Side-chain substitutions in a nanobody against phage shock protein E

The site on phage shock protein E from Chitinophagaceae posed a mixed chemical problem. Hydrophobic side chains on its helices lay beside arginines, carboxylates and amides, so a binder had to cover nonpolar surface while leaving polar groups with either a partner or access to water. All structures and binding outcomes described here were computed, not measured.

The target sequence, possibly a single domain of the protein, was: MKTIQEIINSGEAMVIDVRTSSEFSIAHYPDAINIPLDELPKHLDQLKGSNKSIILYCRSGNRSGIGMNFLHQQGLKDVYNGGGLSDMLQYKN

The starting nanobody (VHH) was: QVQLVESGGGLVQAGGSLRLSCAASGSTFSIYFMGWYRQAPGKERELVAAILRKSGITYYADSVKGRFTISRDNAKNTVYLQMNSLKPEDTAVYYCAADSTVGSAFYWGQGTQVTVSS

The two are predicted to dock like this:
Amino acid sequence: MKTIQEIINSGEAMVIDVRTSSEFSIAHYPDAINIPLDELPKHLDQLKGSNKSIILYCRSGNRSGIGMNFLHQQGLKDVYNGGGLSDMLQYKN
Amino acid sequence: QVQLVESGGGLVQAGGSLRLSCAASGSTFSIYFMGWYRQAPGKERELVAAILRKSGITYYADSVKGRFTISRDNAKNTVYLQMNSLKPEDTAVYYCAADSTVGSAFYWGQGTQVTVSS
């Protein structure tokens, strides 16, 4: 299993913030894409077409855990829960 | 600042049904989603179902899809879990949970025991 740090080090991960747009506008992981959890289903084609490892994060990992489970159910297996913004910001890159 | 109170757990035979309720009080306008998690003895707490407060979009664990239904009554700040076709492996403590965007907090209820006898 790949670790979050290894995926970030690859330089080819898609990092997705599943928080609200208001939360995202205050602070977010550099270069993250904001797709709020309730909009995640409508972005499936974009995510499937990327062929990248996907890291989801939110405030504390709960929303991103729900999102990861959903994407796994949709056939996207290379999806990981990065936890909260503070967890994501602790990774070296 | 959010309190969650579960009810509706109990003992039921396999194939039976139960309905869980969870009422939220306090700063409920800040709730983004409510849901149910469960924990069986010796296992990690796992997501069962979630419902987003505003959109009403639902998410389910694979193990309960087609058998369990989460629903909401926003006027009462209450979510429900209708559990049908219950199996012994559904035996667990069921916890109501709420994710709040204000105060950056995740809230748990005290849990309600569900026991499914074979």
């Amino acid at each position: 299993m790949k670790t979050i740090q290894e995926i970030i080090n690859s330089g080819e991960a898609m990092v997705i913030d599943v928080r609200t747009s208001s939360e995202f506008s205050i602070a977010h992981y550099p270069d993250a894409i904001n797709i709020p959890l309730d909009e995640l289903p409508k972005h499936l084609d974009q995510l499937k077409g990327s062929n990248k490892s996907i890291i989801l994060y939110c405030r504390s990992g709960n929303r991103s855990g729900i999102g990861m489970n959903f994407l796994h159910q949709q056939g996207l297996k290379d999806v990981y829960n990065g936890g909260g913004l503070s967890d994501m910001l602790q990774y070296k890159n | 600042q959010v309190q969650l109170v579960e009810s509706g757990g109990g003992l039921v035979q396999a194939g039976g049904s139960l309905r869980l309720s969870c009422a939220a009080s306090g700063s409920t306008f800040s709730i983004y989603f409510m849901g149910w998690y469960r924990q069986a003895p010796g296992k990690e707490r796992e997501l069962v179902a979630a419902i987003l407060r505003k959109s009403g979009i639902t998410y389910y664990a694979d193990s309960v899809k087609g058998r369990f239904t989460i629903s909401r009554d926003n006027a009462k700040n209450t979510v429900y879990l209708q559990m049908n076709s219950l199996k012994p492996e559904d035996t667990a403590v069921y916890y109501c949970a709420a994710d709040s965007t204000v105060g950056s907090a995740f809230y748990w209820g005290q849990g309600t025991q569900v026991t499914v006898s074979s």

Residues were numbered sequentially along each chain, not by an antibody scheme. The binder met the target with its three variable loops, CDR1 to CDR3, and part of its framework. Each variant was made from and compared with the best design so far, called the incumbent, and substitutions were carried forward only where stated.

A105G removed a methyl group from binder Ala105 in CDR3, whose backbone formed a hydrogen bond with target Arg59. It was predicted to render the binder about as potent as before, and the starting design remained the incumbent. Gly105 only grazed Arg59, which suggested that neither the methyl group nor that hydrogen bond contributed much.

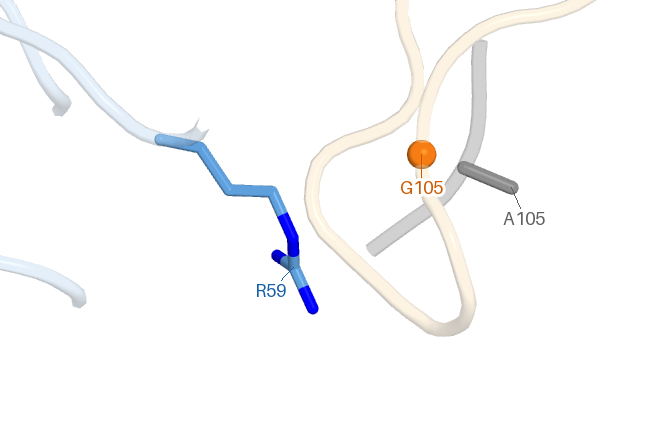
A105G beside target Arg59, with the old side chain in gray, the new one in orange and the target in blue. These views use one predicted model apiece and draw its polar contacts as dashes; a bond that most other predictions lack is treated as absent in the text.

F33Y added a hydroxyl to binder Phe33 in CDR1, which lay against target Arg63 and Ile66. Here the substitution raised predicted binding, and the variant became the incumbent. Tyr33 kept the same partners, so the contacts did not explain the gain. A ring with a polar tip may have better suited this border between charged and nonpolar surface.

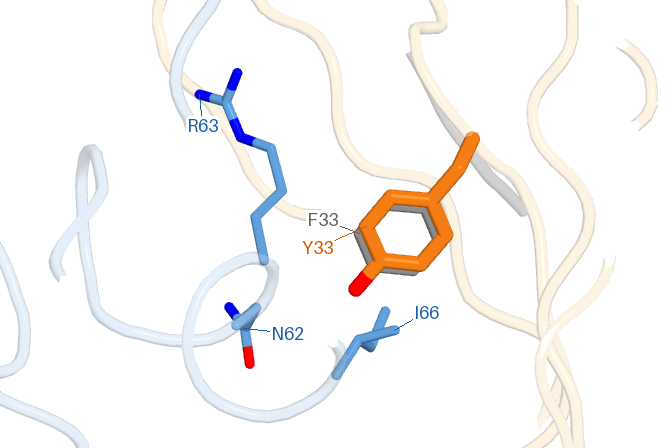
F33Y with target Asn62, Arg63 and Ile66.

F106L replaced binder Phe106, a CDR3 ring resting on target Asn62, with a smaller aliphatic side chain. Modelled binding worsened. Leu106 still touched Asn62, and the backbone of binder Gly103 gained a hydrogen bond to target Arg59. A flat ring probably covered the asparagine better than a branched chain could.

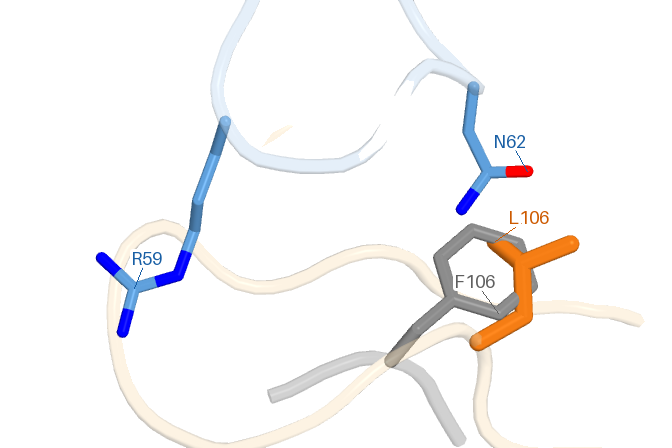
F106L with target Arg59 and Asn62.

A50Y/Y59L altered the binder's CDR2, where Ala50 brushed target Ile66, while Tyr59 lay against target Leu37, Ile66 and Phe70 and hydrogen-bonded to the Leu37 backbone. The variant's predicted grip loosened greatly, and it could not be placed reliably on the target. Crowding at position 50, loss of the tyrosine at 59, or both could have been responsible.

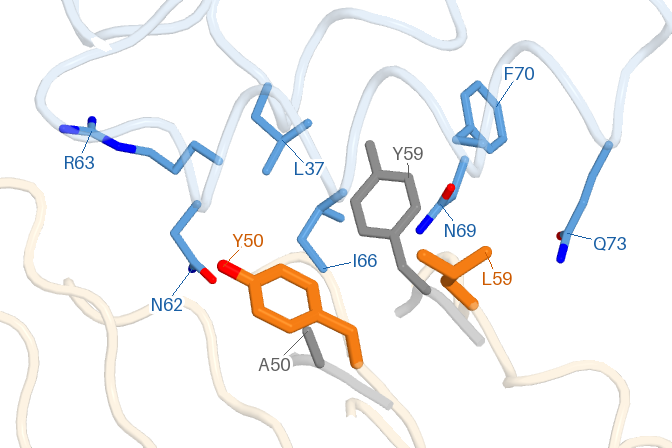
A50Y/Y59L with target residues including Leu37, Ile66 and Phe70.

Y32R put a positive charge in place of binder Tyr32 in CDR1, which touched target Thr20, Leu37 and Arg63 and hydrogen-bonded to the backbone and side chain of target Asp38. Computed against the incumbent, the outcome was strongly negative for binding. No dependable complex emerged. Arginine might have paired with Asp38, but it probably could not reproduce the ring's fit and may have been repelled by Arg63.

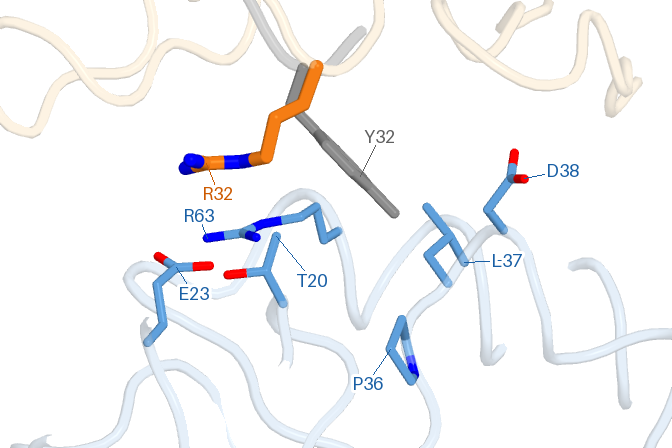
Y32R with target residues including Thr20, Leu37, Asp38 and Arg63.

Y32R/Y33M combined that substitution with a flexible methionine in place of binder Tyr33, the ring on target Arg63 and Ile66. When the pair was introduced, the predicted verdict for binding was severe impairment. The bound arrangement was again uncertain. Because Y32R had done similar damage alone, the effect of methionine could not be judged.

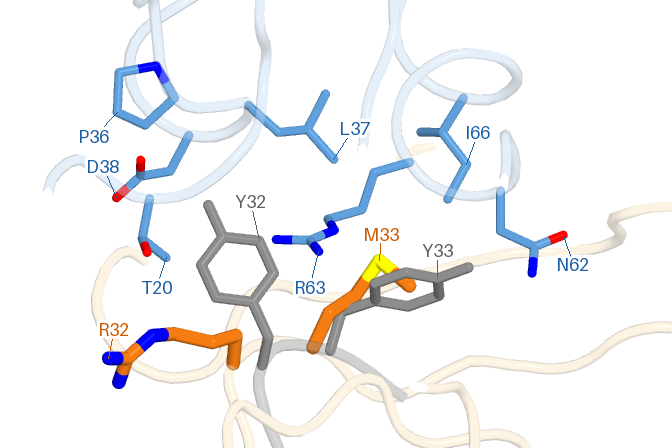
Y32R/Y33M with target residues including Leu37, Asp38, Arg63 and Ile66.

F106Y kept the binder's CDR3 ring on target Asn62 and added a hydroxyl. It was predicted to render the binder far less potent. Tyr106 still rested on Asn62, leaving the loss unexplained by contacts. The hydroxyl may have been poorly accommodated, which together with the leucine result suggested a preference for a plain aromatic ring.

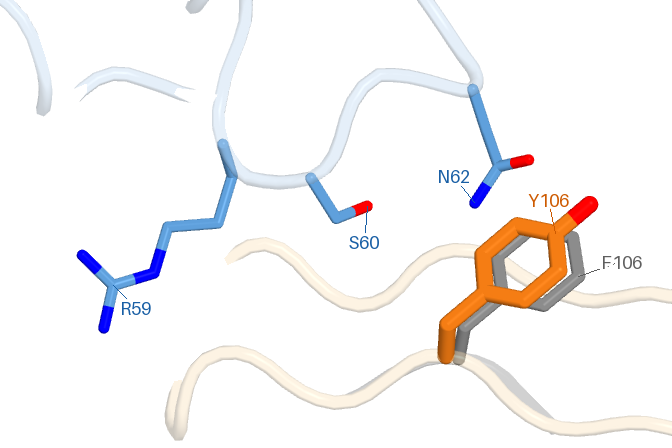
F106Y with target Arg59, Ser60 and Asn62.

L52S exchanged binder Leu52 in CDR2, which lay against target Leu37 and Asp38, for a small polar residue. Here the substitution sharply lowered computed binding. The variant had no trustworthy placement on the target. Serine presumably supplied too little nonpolar surface to fill the space left by leucine.

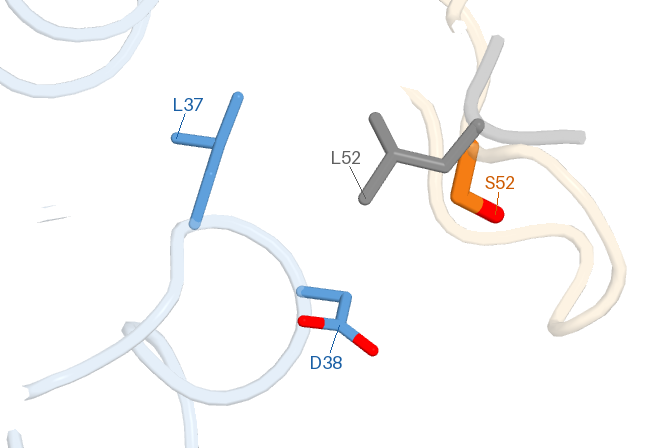
L52S laid onto the earlier design's pose, with target Leu37 and Asp38.

L52V shortened the same leucine, on target Leu37 and Asp38, while keeping it hydrophobic. Predicted binding improved, and the variant became the incumbent, now carrying F33Y/L52V. Val52 gave up Leu37 but stayed against Asp38, and binder Ser55 gained a hydrogen bond to that aspartate. Valine may have let the loop settle around Asp38 while retaining nonpolar bulk that serine lacked.

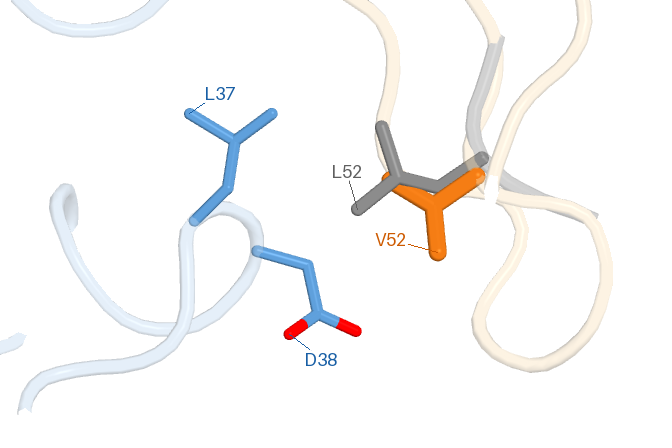
L52V with target Leu37 and Asp38.

D99E/A105W enlarged two binder CDR3 residues: Asp99, which formed salt bridges with target Arg59 and Arg63, and Ala105, whose backbone bonded to Arg59. The modelled grip loosened greatly. Glu99 paired with Arg63 alone, and Trp105 found no stable partner. The binder shifted, its Tyr32 and Val52 gaining contacts around target Leu37, while its Tyr32 left target Thr20, its Leu47 left target Ile66 and its Ser55 lost the bond to target Asp38. Either the longer acid or the bulky indole could have displaced it.

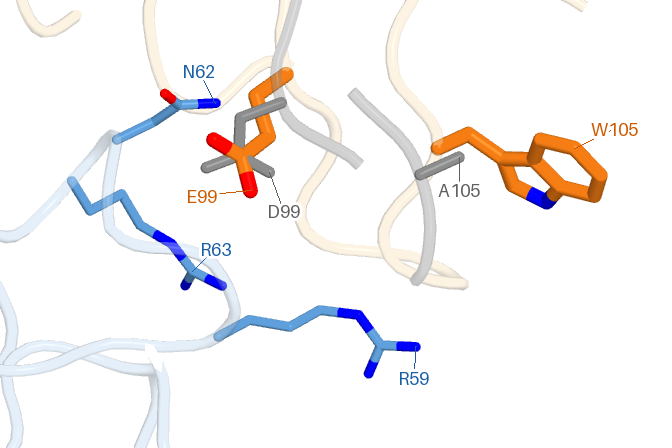
D99E/A105W with target Arg59, Asn62 and Arg63.

V52I/F106L enlarged binder Val52, on target Asp38, and removed the binder ring on target Asn62. Computed against the incumbent, the outcome was negative for binding. Ile52 reached target Leu37 as well as Asp38, and Leu106 stayed on Asn62. F106L had been unfavorable alone and could account for the decline, so isoleucine's own effect remained unresolved.

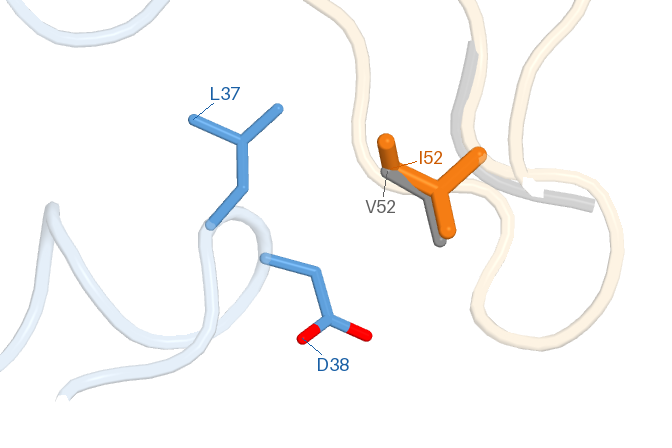
V52I with target Leu37 and Asp38.

A105G was then tried in the F33Y/L52V background, trimming the CDR3 alanine whose backbone bonded to target Arg59. With glycine introduced, the predicted verdict was essentially no change, and the incumbent stayed. Gly105 again made only glancing contact with Arg59, supporting the inference that alanine added little here.

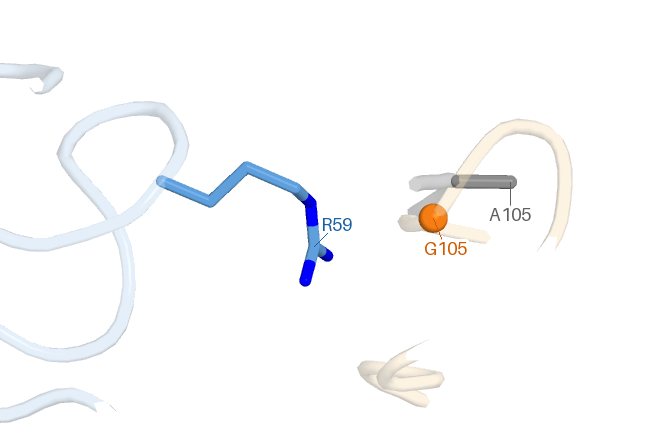
A105G with target Arg59.

S55E placed a carboxylate at binder Ser55 in CDR2, which touched and hydrogen-bonded to target Asp38. It was predicted to render the binder less potent. Glu55 brought its negative charge close to Asp38, while binder Val52 gained contact with target Leu37. Trading a hydrogen bond for charge repulsion was the likely cost.

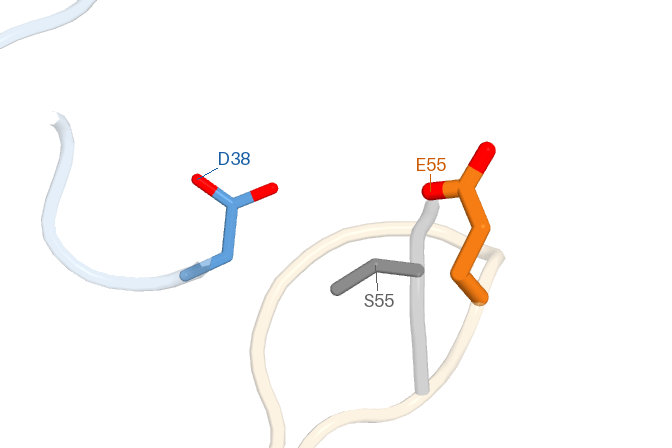
S55E with target Asp38.

Y33S/S100N removed the binder's CDR1 ring on target Arg63 and Ile66 and altered its CDR3 Ser100, whose backbone bonded to target Arg59. Here the pair greatly lowered predicted binding. No reliable complex was obtained. Loss of the ring seemed the likelier cause, since asparagine could in principle keep a backbone bond, but neither substitution was tested alone.

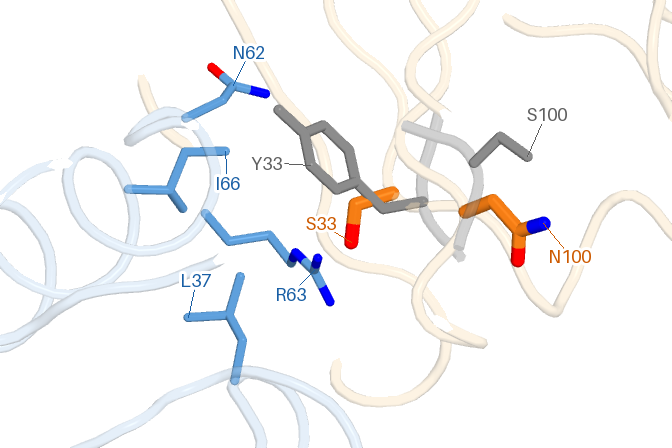
Y33S/S100N with target Leu37, Asn62, Arg63 and Ile66.

S104P introduced a rigid proline at binder Ser104 in CDR3, which only skimmed target Arg59. Modelled binding held about level, and the incumbent was retained. Pro104 was similarly peripheral, although the backbone of binder Gly103 gained a hydrogen bond to Arg59. The loop apparently tolerated the constraint without net benefit.

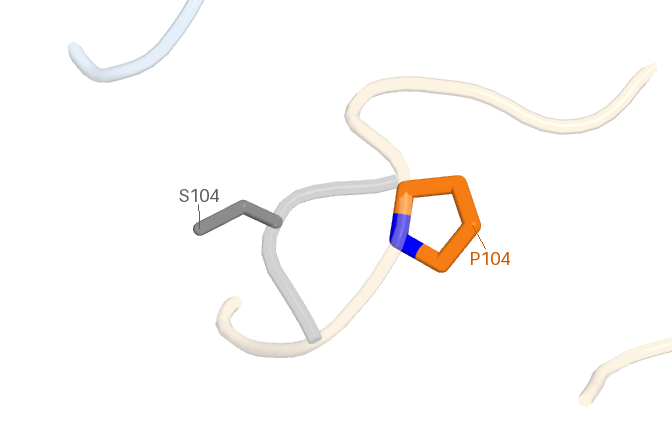
S104P, with the old binder laid onto the new pose.

S55Y replaced binder Ser55, the CDR2 hydrogen-bond partner of target Asp38, with a much larger hydroxyl-bearing residue. The variant's predicted grip loosened severely, and its position on the target was left uncertain. The ring probably crowded the loop and carried the hydroxyl beyond Asp38. Taken with S55E, this pointed to a need for a small, neutral donor.

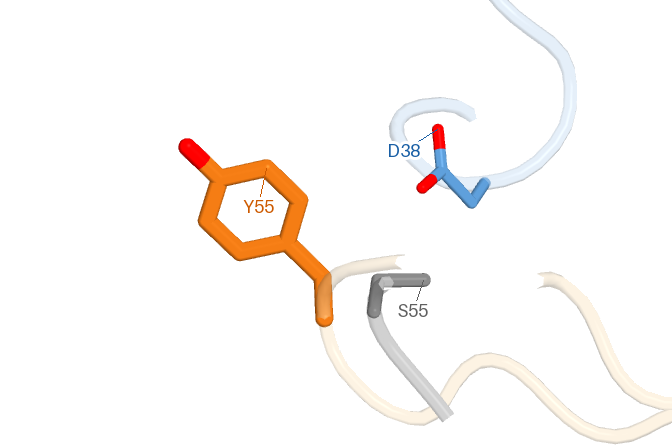
S55Y laid onto the earlier design's pose, with target Asp38.

R53I/I57V changed the binder's CDR2 at Arg53, which had no persistent target contact, and Ile57, which lay against target Asp38. Computed against the incumbent, the outcome was positive for binding, and both substitutions were carried forward. Ile53 likewise lacked a stable partner and Val57 stayed on Asp38, so the contacts offered no explanation. Removing a charge or trimming bulk may have helped the loop sit, but neither could be credited separately.

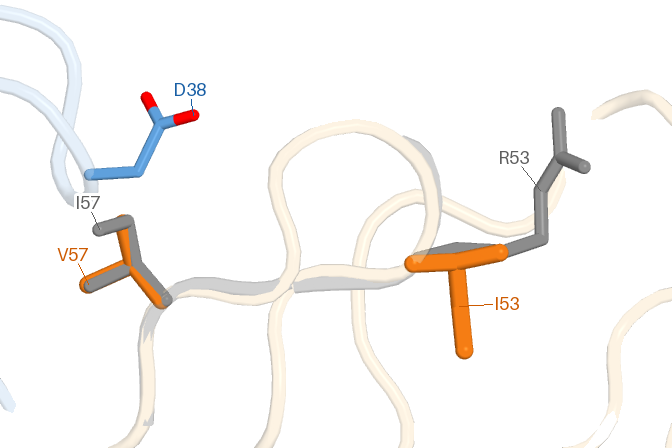
R53I/I57V with target Asp38.

A50R put a long, charged side chain at binder Ala50 in CDR2, which lightly touched target Ile66. When it was introduced, the predicted verdict for binding was severe impairment. No credible bound arrangement emerged. There was probably little room beside Ile66, a reading also consistent with A50Y/Y59L, and burying a charge there would have added to the cost.

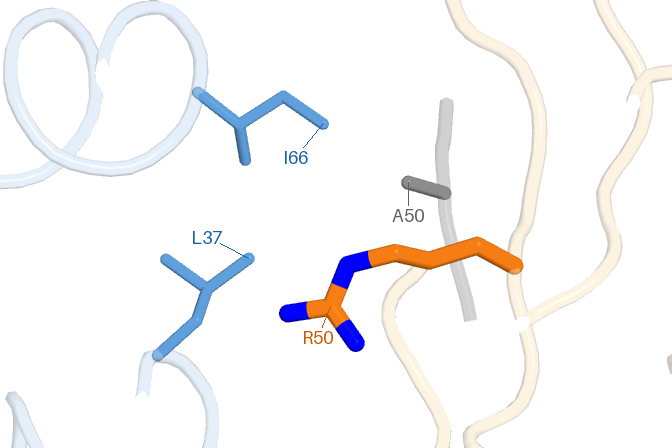
A50R with target Leu37 and Ile66.

Y59M substituted methionine for binder Tyr59, which covered target Leu37, Ile66 and Phe70 and bonded to the Leu37 backbone. It was predicted to render the binder far less potent. Met59 touched the same residues but lost the hydrogen bond, while the backbone of binder Tyr60 gained one to target Asn69. Hydrophobic contact alone thus seemed insufficient, implicating the hydroxyl, the rigid ring or both.

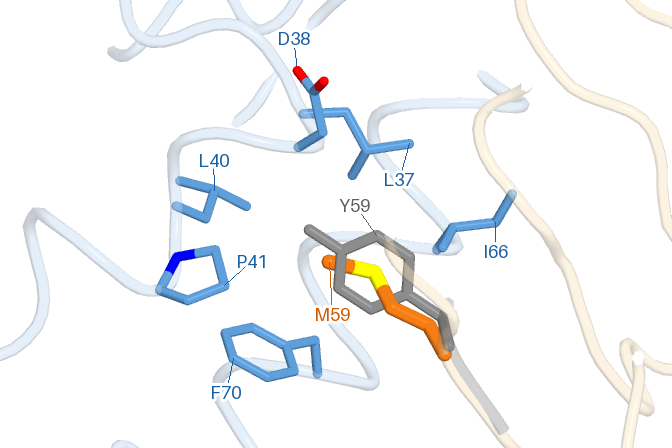
Y59M with target residues including Leu37, Ile66 and Phe70.

The best design overall carried F33Y/L52V/R53I/I57V. It was predicted to bind far better than the starting nanobody, and its interface was modelled with confidence.

Its sequence was: QVQLVESGGGLVQAGGSLRLSCAASGSTFSIYYMGWYRQAPGKERELVAAIVIKSGVTYYADSVKGRFTISRDNAKNTVYLQMNSLKPEDTAVYYCAADSTVGSAFYWGQGTQVTVSS

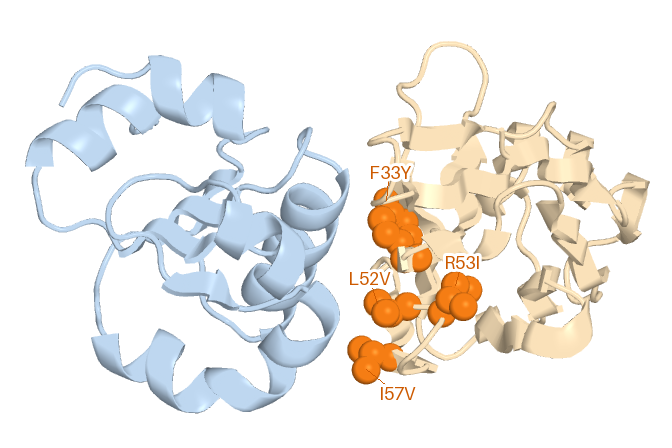
The whole final complex, with the target in pale blue, the binder in pale orange and side chains that differ from the start as orange spheres.

The predictions favored a binder that met this target with aromatic rings matched to their surroundings. Binder Tyr32 and Tyr59 combined packing with hydrogen bonds around target Leu37 and Asp38. Tyrosine was preferred at binder position 33, against target Arg63 and Ile66, but phenylalanine at position 106, against target Asn62. Around target Asp38, the favored CDR2 was compact, with nonpolar Val52, the small donor Ser55, and Val57, which was tested only together with Ile53. Binder Asp99 bridged target Arg59 and Arg63, while framework contacts with target Ile66 and Gln73 completed the interface but were never varied.

The predictions disfavored arginine at binder position 32, loss of the tyrosine at 59, large side chains at 50, serine at 52, an acid or a bulky ring at 55, leucine or tyrosine at 106, and joint enlargement of 99 and 105. Proline at 104 and glycine at 105 made little difference. Overall, they favored keeping the aromatic contacts and salt bridges while making modest adjustments to side-chain size and polarity.